The target is the small subunit of an NADH-dependent nitrite reductase from Actinomycetota. Its site consists mostly of loops in the C-terminal part of the chain, with a few strand residues and a short stretch near the N-terminus.

Target sequence: MTALREDLETTCWTPVCSYTDLLPERGACALVDGRQVALFRTFDGVLYAIGNHDPFSGAQVLSRGIVGTRTGEPCVASPMHKQVFSLVTGVCLDDPAVSVPTYPVRVAADGAVEVGAG

The binder is a nanobody, with the starting sequence: QVQLVESGGGLVQAGGSLRLSCAASGRTSSITAIAWFRRAPGKEREFVAAISWRTGTTYYTDSVKGRFTISRDHAKNTVSLQMNSLRPEDTAVYYCAAKLNNLDVWSEVGSWGQGTRVTVSA

The predicted pose of the binder on its target:
Amino acid sequence: MTALREDLETTCWTPVCSYTDLLPERGACALVDGRQVALFRTFDGVLYAIGNHDPFSGAQVLSRGIVGTRTGEPCVASPMHKQVFSLVTGVCLDDPAVSVPTYPVRVAADGAVEVGAG
Amino acid sequence: QVQLVESGGGLVQAGGSLRLSCAASGRTSSITAIAWFRRAPGKEREFVAAISWRTGTTYYTDSVKGRFTISRDHAKNTVSLQMNSLRPEDTAVYYCAAKLNNLDVWSEVGSWGQGTRVTVSA
């Protein structure tokens, strides 16, 4: 029972859009299981998903942030504040004690972008 | 889950060096970063350094920049903190913590380990 429940707690994938709907270096917001998730497609076509909530402003705005790179790390700068978050780890580069959640993301065979529950 | 074990603490003279180690086991595939925090007597736990698990990007609090170096050994699932030019104010219990997918905090509440004690004498 316990082992089966742990297996069932693995990733549940939610389709949110088509891969071609995402513009390079631009964010989009999706609602996944009641949560706002910010999606990003970087210049090299890689997808990242983080929480949309900016812990410094309290607003759901990270999908509108400016995508960039700092020391080779893909990141997004909040449109409300100067704080920058790693798209890989969710860690704030300017204040590493603060972070946002990250989510698995993939492209299905039919081109759908899917976000994992965690 | 993920288990982290700290080691390498001890007593050292000011100006000396010490190397801390953090060994990770369990579901390490969910780790996005490993960090060191410290708690000095009478103070709150504070961030010291972190390293991105996959990219190797490092982060440091200002007071340790240039003196401490964080590194990872992906093959051994360990993270090290090389502490040089130690000062009495570096005296603290040092803890390692993991940033996991889907979480917005370092380590879950109640999952902090015993840490490893570092004492820097004048």
């Amino acid at each position: 029972m316990t082992a089966l429940r742990e297996d069932l707690e693995t990733t549940c994938w939610t389709p949110v859009c088509s891969y071609t709907d995402l513009l390079p270096e631009r964010g989009a917001c999706a609602l996944v299981d009641g949560r706002q998730v910010a999606l990003f497609r970087t210049f090299d076509g890689v997808l990242y998903a983080i929480g949309n909530h900016d812990p410094f402003s309290g607003a759901q705005v990270l999908s509108r942030g400016i995508v960039g790179t700092r020391t080779g790390e893909p990141c997004v700068a909040s449109p409300m504040h100067k704080q920058v978050f790693s798209l890989v780890t969710g860690v704030c580069l300017d204040d590493p004690a603060v972070s946002v959640p990250t989510y698995p993301v993939r492209v299905a065979a039919d081109g759908a972008v899917e976000v994992g529950a965690g | 889950q993920v288990q982290l074990v700290e080691s390498g603490g001890g007593l050292v003279q000011a100006g000396g060096s010490l190397r801390l180690s953090c060994a990770a086991s369990g579901r390490t595939s969910s780790i996005t970063a490993i960090a060191w925090f410290r708690r000095a007597p009478g103070k709150e736990r504070e961030f010291v350094a972190a390293i991105s698990w996959r990219t190797g990007t490092t982060y440091y609090t200002d007071s340790v920049k240039g003196r401490f170096t964080i590194s990872r050994d992906h093959a051994k699932n360990t993270v090290s903190l090389q502490m040089n030019s130690l000062r009495p104010e570096d005296t603290a219990v040092y803890y390692c913590a993991a940033k996991l997918n889907n979480l917005d905090v370092w380590s879950e509440v109640g999952s902090w380990g015993q840490g490893t004690r570092v004492t820097v004498s004048a």

All structures and binding effects described here are computed, not measured. Residues are numbered sequentially along each chain, without an antibody scheme. Each candidate is made from, and compared with, the best design so far, called the parent.

The first candidate, the CDR3 mutant W106Y, has greatly diminished predicted binding. In the parent, Trp106 lies against target Val91 and Ala97 and donates a hydrogen bond to the backbone of Pro96. With tyrosine, no reliable complex emerges, suggesting that another aromatic donor cannot match the indole's size and geometry.

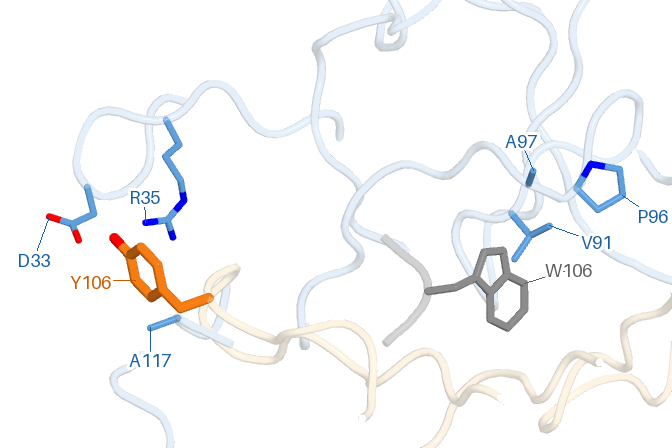
W106Y is overlaid on the parent's pose, with the old side chain gray, the new one orange, and target residues including Val91, Pro96 and Ala97 blue. Here and below, any dashes link polar atoms that lie close in one sampled model; the text goes by what most predictions agree on, which may be fewer bonds.

With K99Q and N101E in CDR3, predicted engagement is far worse than the parent's. Binder Lys99 hydrogen-bonds to the target backbone at Thr89 and Val100, and binder Asn101 to target Thr102. The mutant cannot be placed with confidence. Removing a positive charge while adding a negative one may disfavor approach to backbone carbonyls, but the effects cannot be separated.

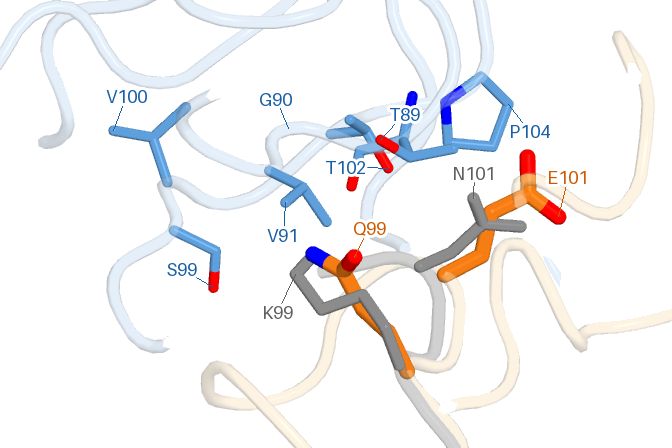
K99Q and N101E are overlaid on the parent's pose near target Thr89, Val100 and Thr102.

Carrying T55K in CDR2, the binder is expected to attach less firmly. Its Thr55 hydrogen-bonds to target Glu73 and rests against Val88. Lysine could in principle pair with the glutamate, yet the binding mode becomes uncertain, perhaps because its long chain overshoots a partner within threonine's reach.

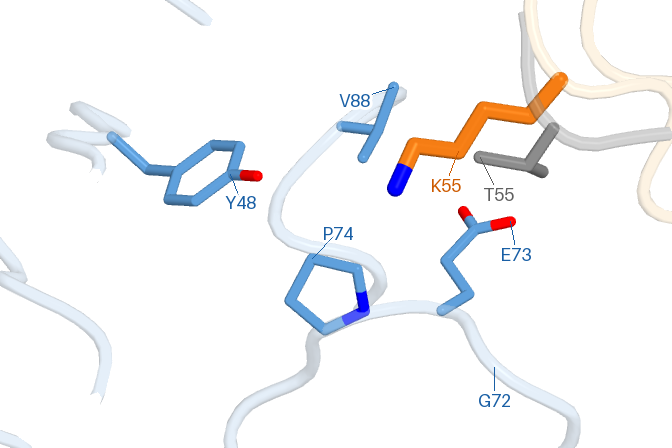
T55K is shown with target Glu73 and Val88.

Predicted binding after the CDR3 mutation D104Q is reduced. The binder's backbone hydrogen bond to target Ser99 survives, but packing shifts from target Val100 to Pro101. The longer side chain may fit this loop less well.

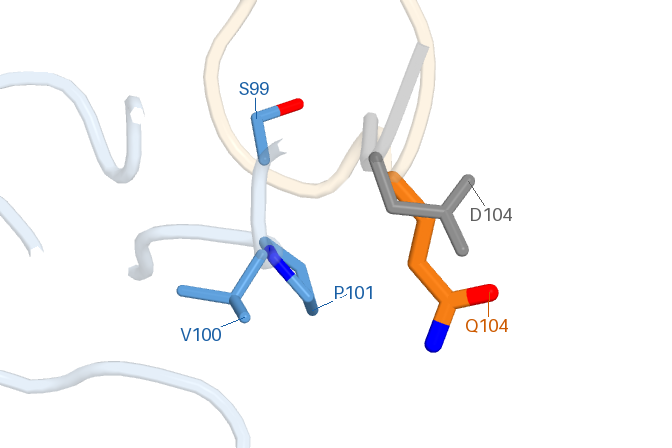
D104Q appears beside target Ser99, Val100 and Pro101.

The CDR1 mutant T32D shows enhanced predicted binding and becomes the parent. Threonine touches only target Thr89; aspartate keeps that contact and also packs against and hydrogen-bonds to target Thr102. Binder Asn101 loses its own bond to that threonine, so position 32 may be the better-placed partner.

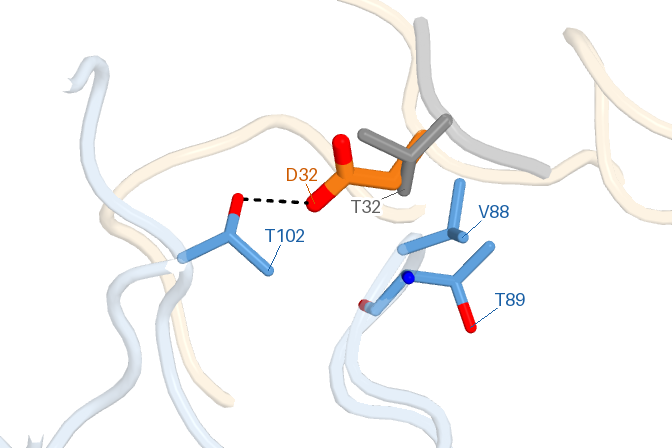
T32D is shown with target Val88, Thr89 and Thr102.

With W106G in place, modelled engagement is far worse. Glycine removes the whole side chain that meets target Val91, Pro96 and Ala97, and no dependable pose remains. The indole appears to serve as an anchor.

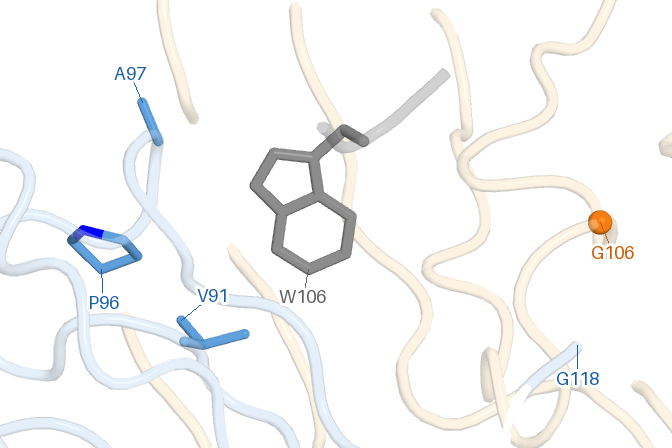
W106G is overlaid on the parent's pose near target Val91, Pro96 and Ala97.

Carrying N102F in CDR3, the binder is predicted to attach much more firmly, and this candidate becomes the parent. The main-chain hydrogen bond with target Thr102 persists, while the new ring packs against target Tyr103, Pro104, Gly116, Ala117 and Gly118. Covering this largely nonpolar patch probably explains the gain. Binder Arg27 also picks up a contact with target Glu9.

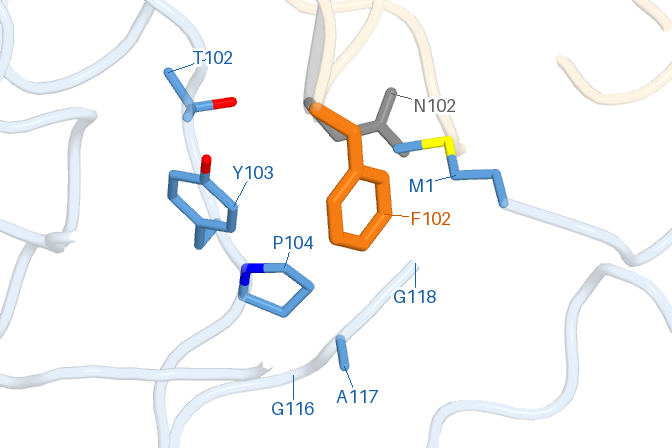
N102F appears among target Thr102, Tyr103, Pro104 and Gly116 to Gly118.

Computed binding after F102Y is essentially unchanged, and phenylalanine stays. Tyrosine keeps the main-chain bond and most of the packing, although the contact with target Gly116 lapses, as does that between binder Arg27 and target Glu9. The ring seems to matter, with no evident benefit from a hydroxyl.

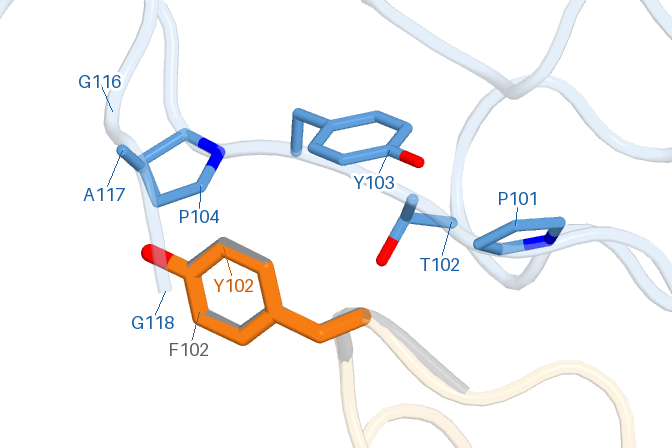
F102Y is shown with target Tyr103, Pro104 and Gly116 to Gly118.

The mutant T55Y has diminished predicted binding. Tyrosine still touches target Val88 but forfeits the hydrogen bond to Glu73. Together with the lysine result, this suggests that the carboxylate is best served by a donor held close to the binder's backbone.

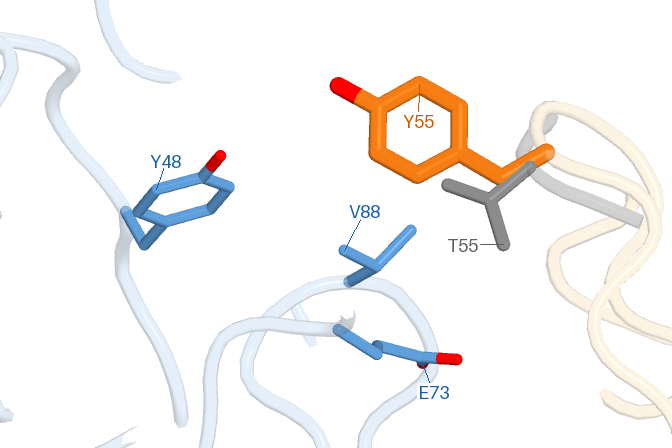
T55Y appears beside target Tyr48, Glu73 and Val88.

With Y59F in CDR2 and D104E in CDR3, predicted engagement is worse. Binder Phe59 still meets target Leu93 but lacks the hydroxyl that bonds to target Glu73 in the parent. Binder Glu104, like glutamine earlier, keeps its backbone bond to target Ser99 while trading Val100 for Pro101. Either mutation could contribute.

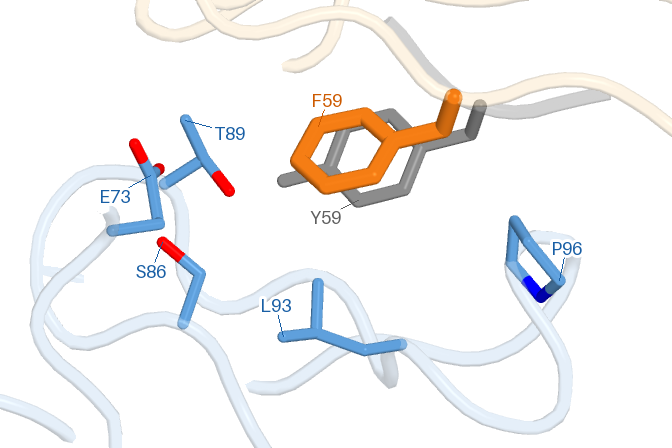
Y59F is shown with target Glu73, Leu93 and Pro96.

Carrying W106I, the binder is expected to attach far less firmly. Isoleucine is hydrophobic, but offers neither a broad face for target Val91 and Ala97 nor a side-chain donor for the Pro96 backbone. As with tyrosine and glycine, the complex is left ill defined.

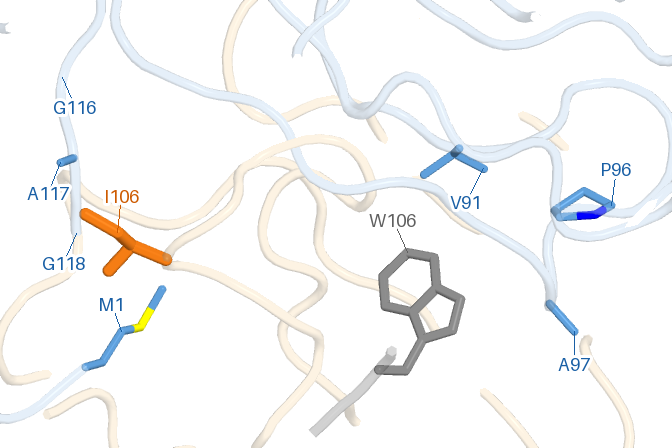
W106I is overlaid on the parent's pose near target Val91, Pro96 and Ala97.

Predicted binding after D32A and D104L is sharply reduced. Binder Ala32 cannot supply aspartate's hydrogen bond to target Thr102, and binder Leu104 puts nonpolar bulk where a short polar residue meets target Val100. Without a trustworthy pose, the loss cannot be apportioned.

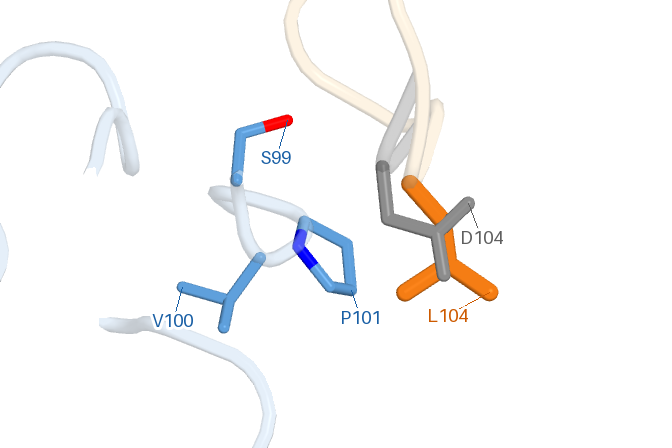
D104L appears beside target Ser99, Val100 and Pro101.

The CDR3 mutant combining K99N and V105T also has greatly diminished computed binding, and its placement is unresolved. In the parent, Val105 only grazes target Ser99, whereas Lys99 lies against it and bonds to the target backbone at Thr89 and Val100. Loss of lysine's reach and charge is the likelier cause, although neither candidate changes it alone.

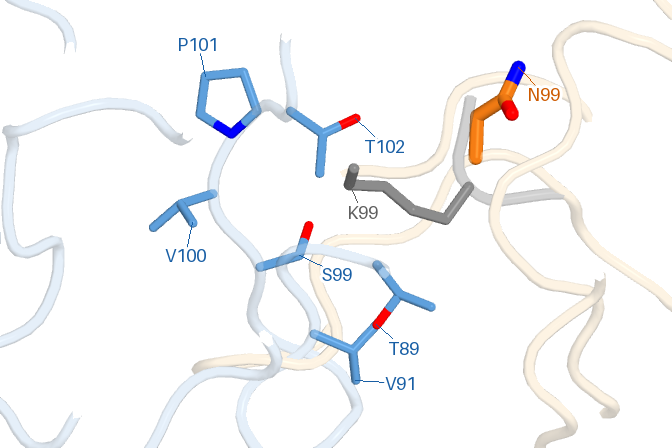
K99N is overlaid on the parent's pose near target Thr89, Ser99 and Val100.

With D32N in place, the target is predicted to be engaged about as well as by the parent, which is retained. Asparagine keeps the contact with target Thr89 and the hydrogen bond to Thr102, though not the packing on the latter, so charge seems dispensable. Elsewhere, binder Asn101 gains a bond to target Thr102 and a contact with Pro104, while target Glu73 gains packing from binder Thr55 and loses its bond to binder Tyr59.

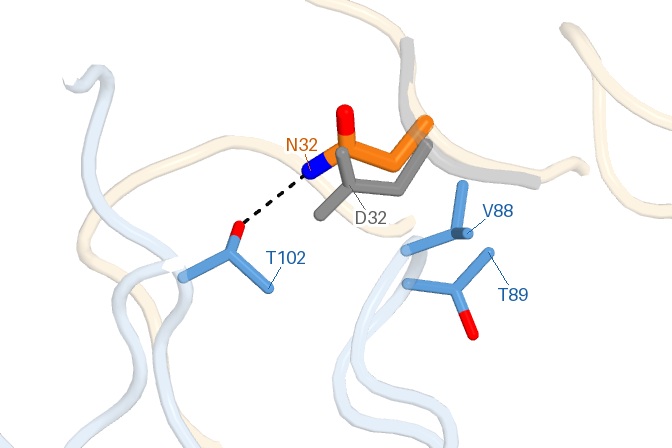
D32N is shown with target Val88, Thr89 and Thr102.

Carrying N101P and L103S in CDR3, the binder is expected to attach more firmly, and both mutations pass into the parent. Binder position 101 only brushes target Thr102, and now Arg5, while position 103 stays at the fringe of target Val100 and Pro101. Binder Tyr59 loses its bond to target Glu73. These contacts do not explain the gain. Proline may stiffen the loop, or serine may suit an exposed position, but neither is tested alone.

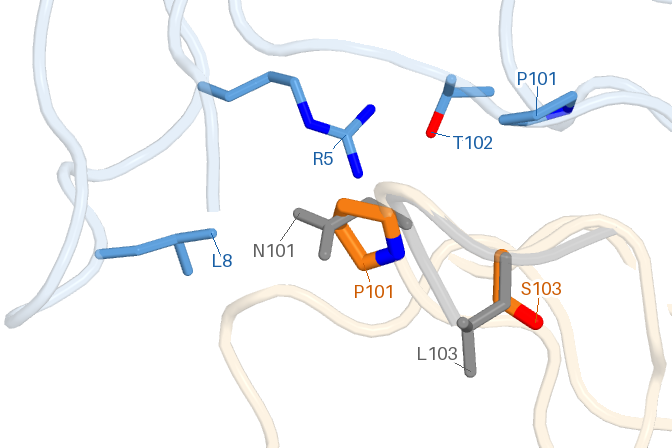
N101P and L103S appear with target Arg5, Leu8, Pro101 and Thr102.

Modelled binding after D32E and D104S is about the same, so neither is kept. Binder Glu32 preserves the packing on target Thr89 and Thr102 and the bond to the latter, but lacks the salt bridge that Asp32 makes with target Arg5 in this parent. Binder Ser104 loses target Pro101 yet retains Val100 and the backbone bond to Ser99, consistent with a preference for short side chains.

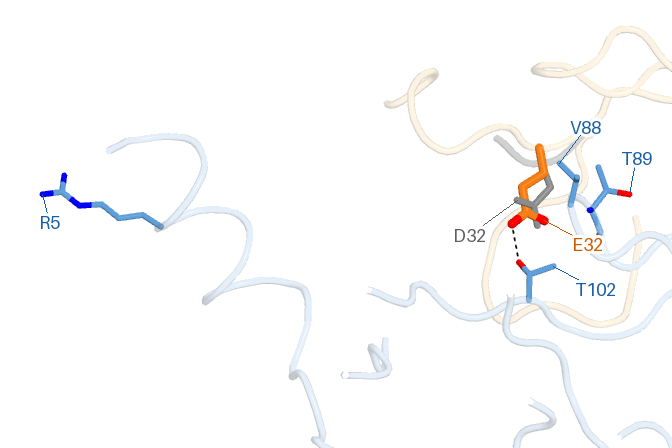
D32E is shown with target Arg5, Thr89 and Thr102.

In the CDR2 mutant combining S52G and R54N, predicted binding is roughly preserved, and the parent stands. Binder Ser52 skims target Glu73, Val88 and Thr89, and glycine only the last of these. Binder Arg54 lightly touches target Val88, while asparagine makes no lasting contact. Both positions appear peripheral.

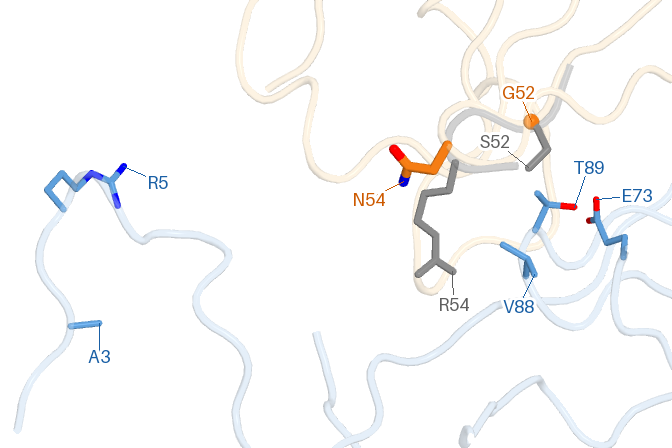
S52G and R54N appear with target Glu73, Val88 and Thr89.

The best design overall carries T32D, N101P, N102F and L103S. Its predicted binding is far better than that of the starting nanobody, and its interface is modelled with confidence.

Final sequence: QVQLVESGGGLVQAGGSLRLSCAASGRTSSIDAIAWFRRAPGKEREFVAAISWRTGTTYYTDSVKGRFTISRDHAKNTVSLQMNSLRPEDTAVYYCAAKLPFSDVWSEVGSWGQGTRVTVSA

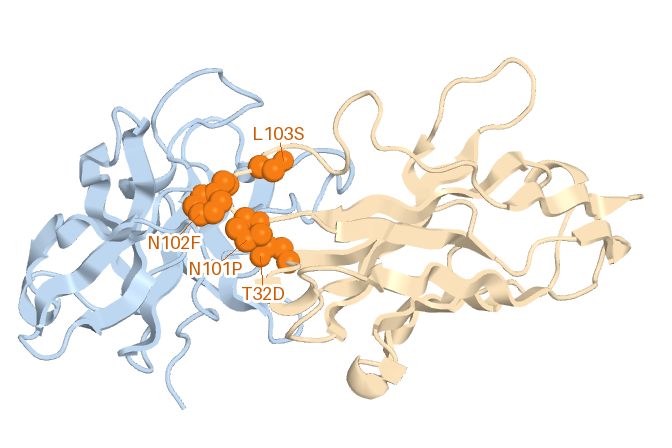
The whole final complex is shown with the target pale blue, the binder pale orange, and side chains that differ from the start as orange spheres.

The predictions favor a binder whose CDR3 combines aromatic packing with recognition of the target's backbone. That means tryptophan at 106 against target Val91, Pro96 and Ala97, phenylalanine or tyrosine at 102 over the patch around target Tyr103 and Pro104, and probably lysine at 99 to reach the carbonyls of target Thr89 and Val100. A short polar residue such as aspartate or serine suits binder position 104, and proline at 101 with serine at 103 is favored as a pair.

Outside CDR3, the predictions favor aspartate, asparagine or probably glutamate at binder position 32 to hydrogen-bond with target Thr102, and a compact donor, threonine, at 55 for target Glu73. In the final model, binder Thr57 also bonds to that glutamate, while binder Phe47 and Tyr59 cover target Pro96. The changes to avoid are replacing the binder's Trp106, putting long or bulky side chains at 55 or 104, and, on the evidence of paired mutations, giving up Lys99.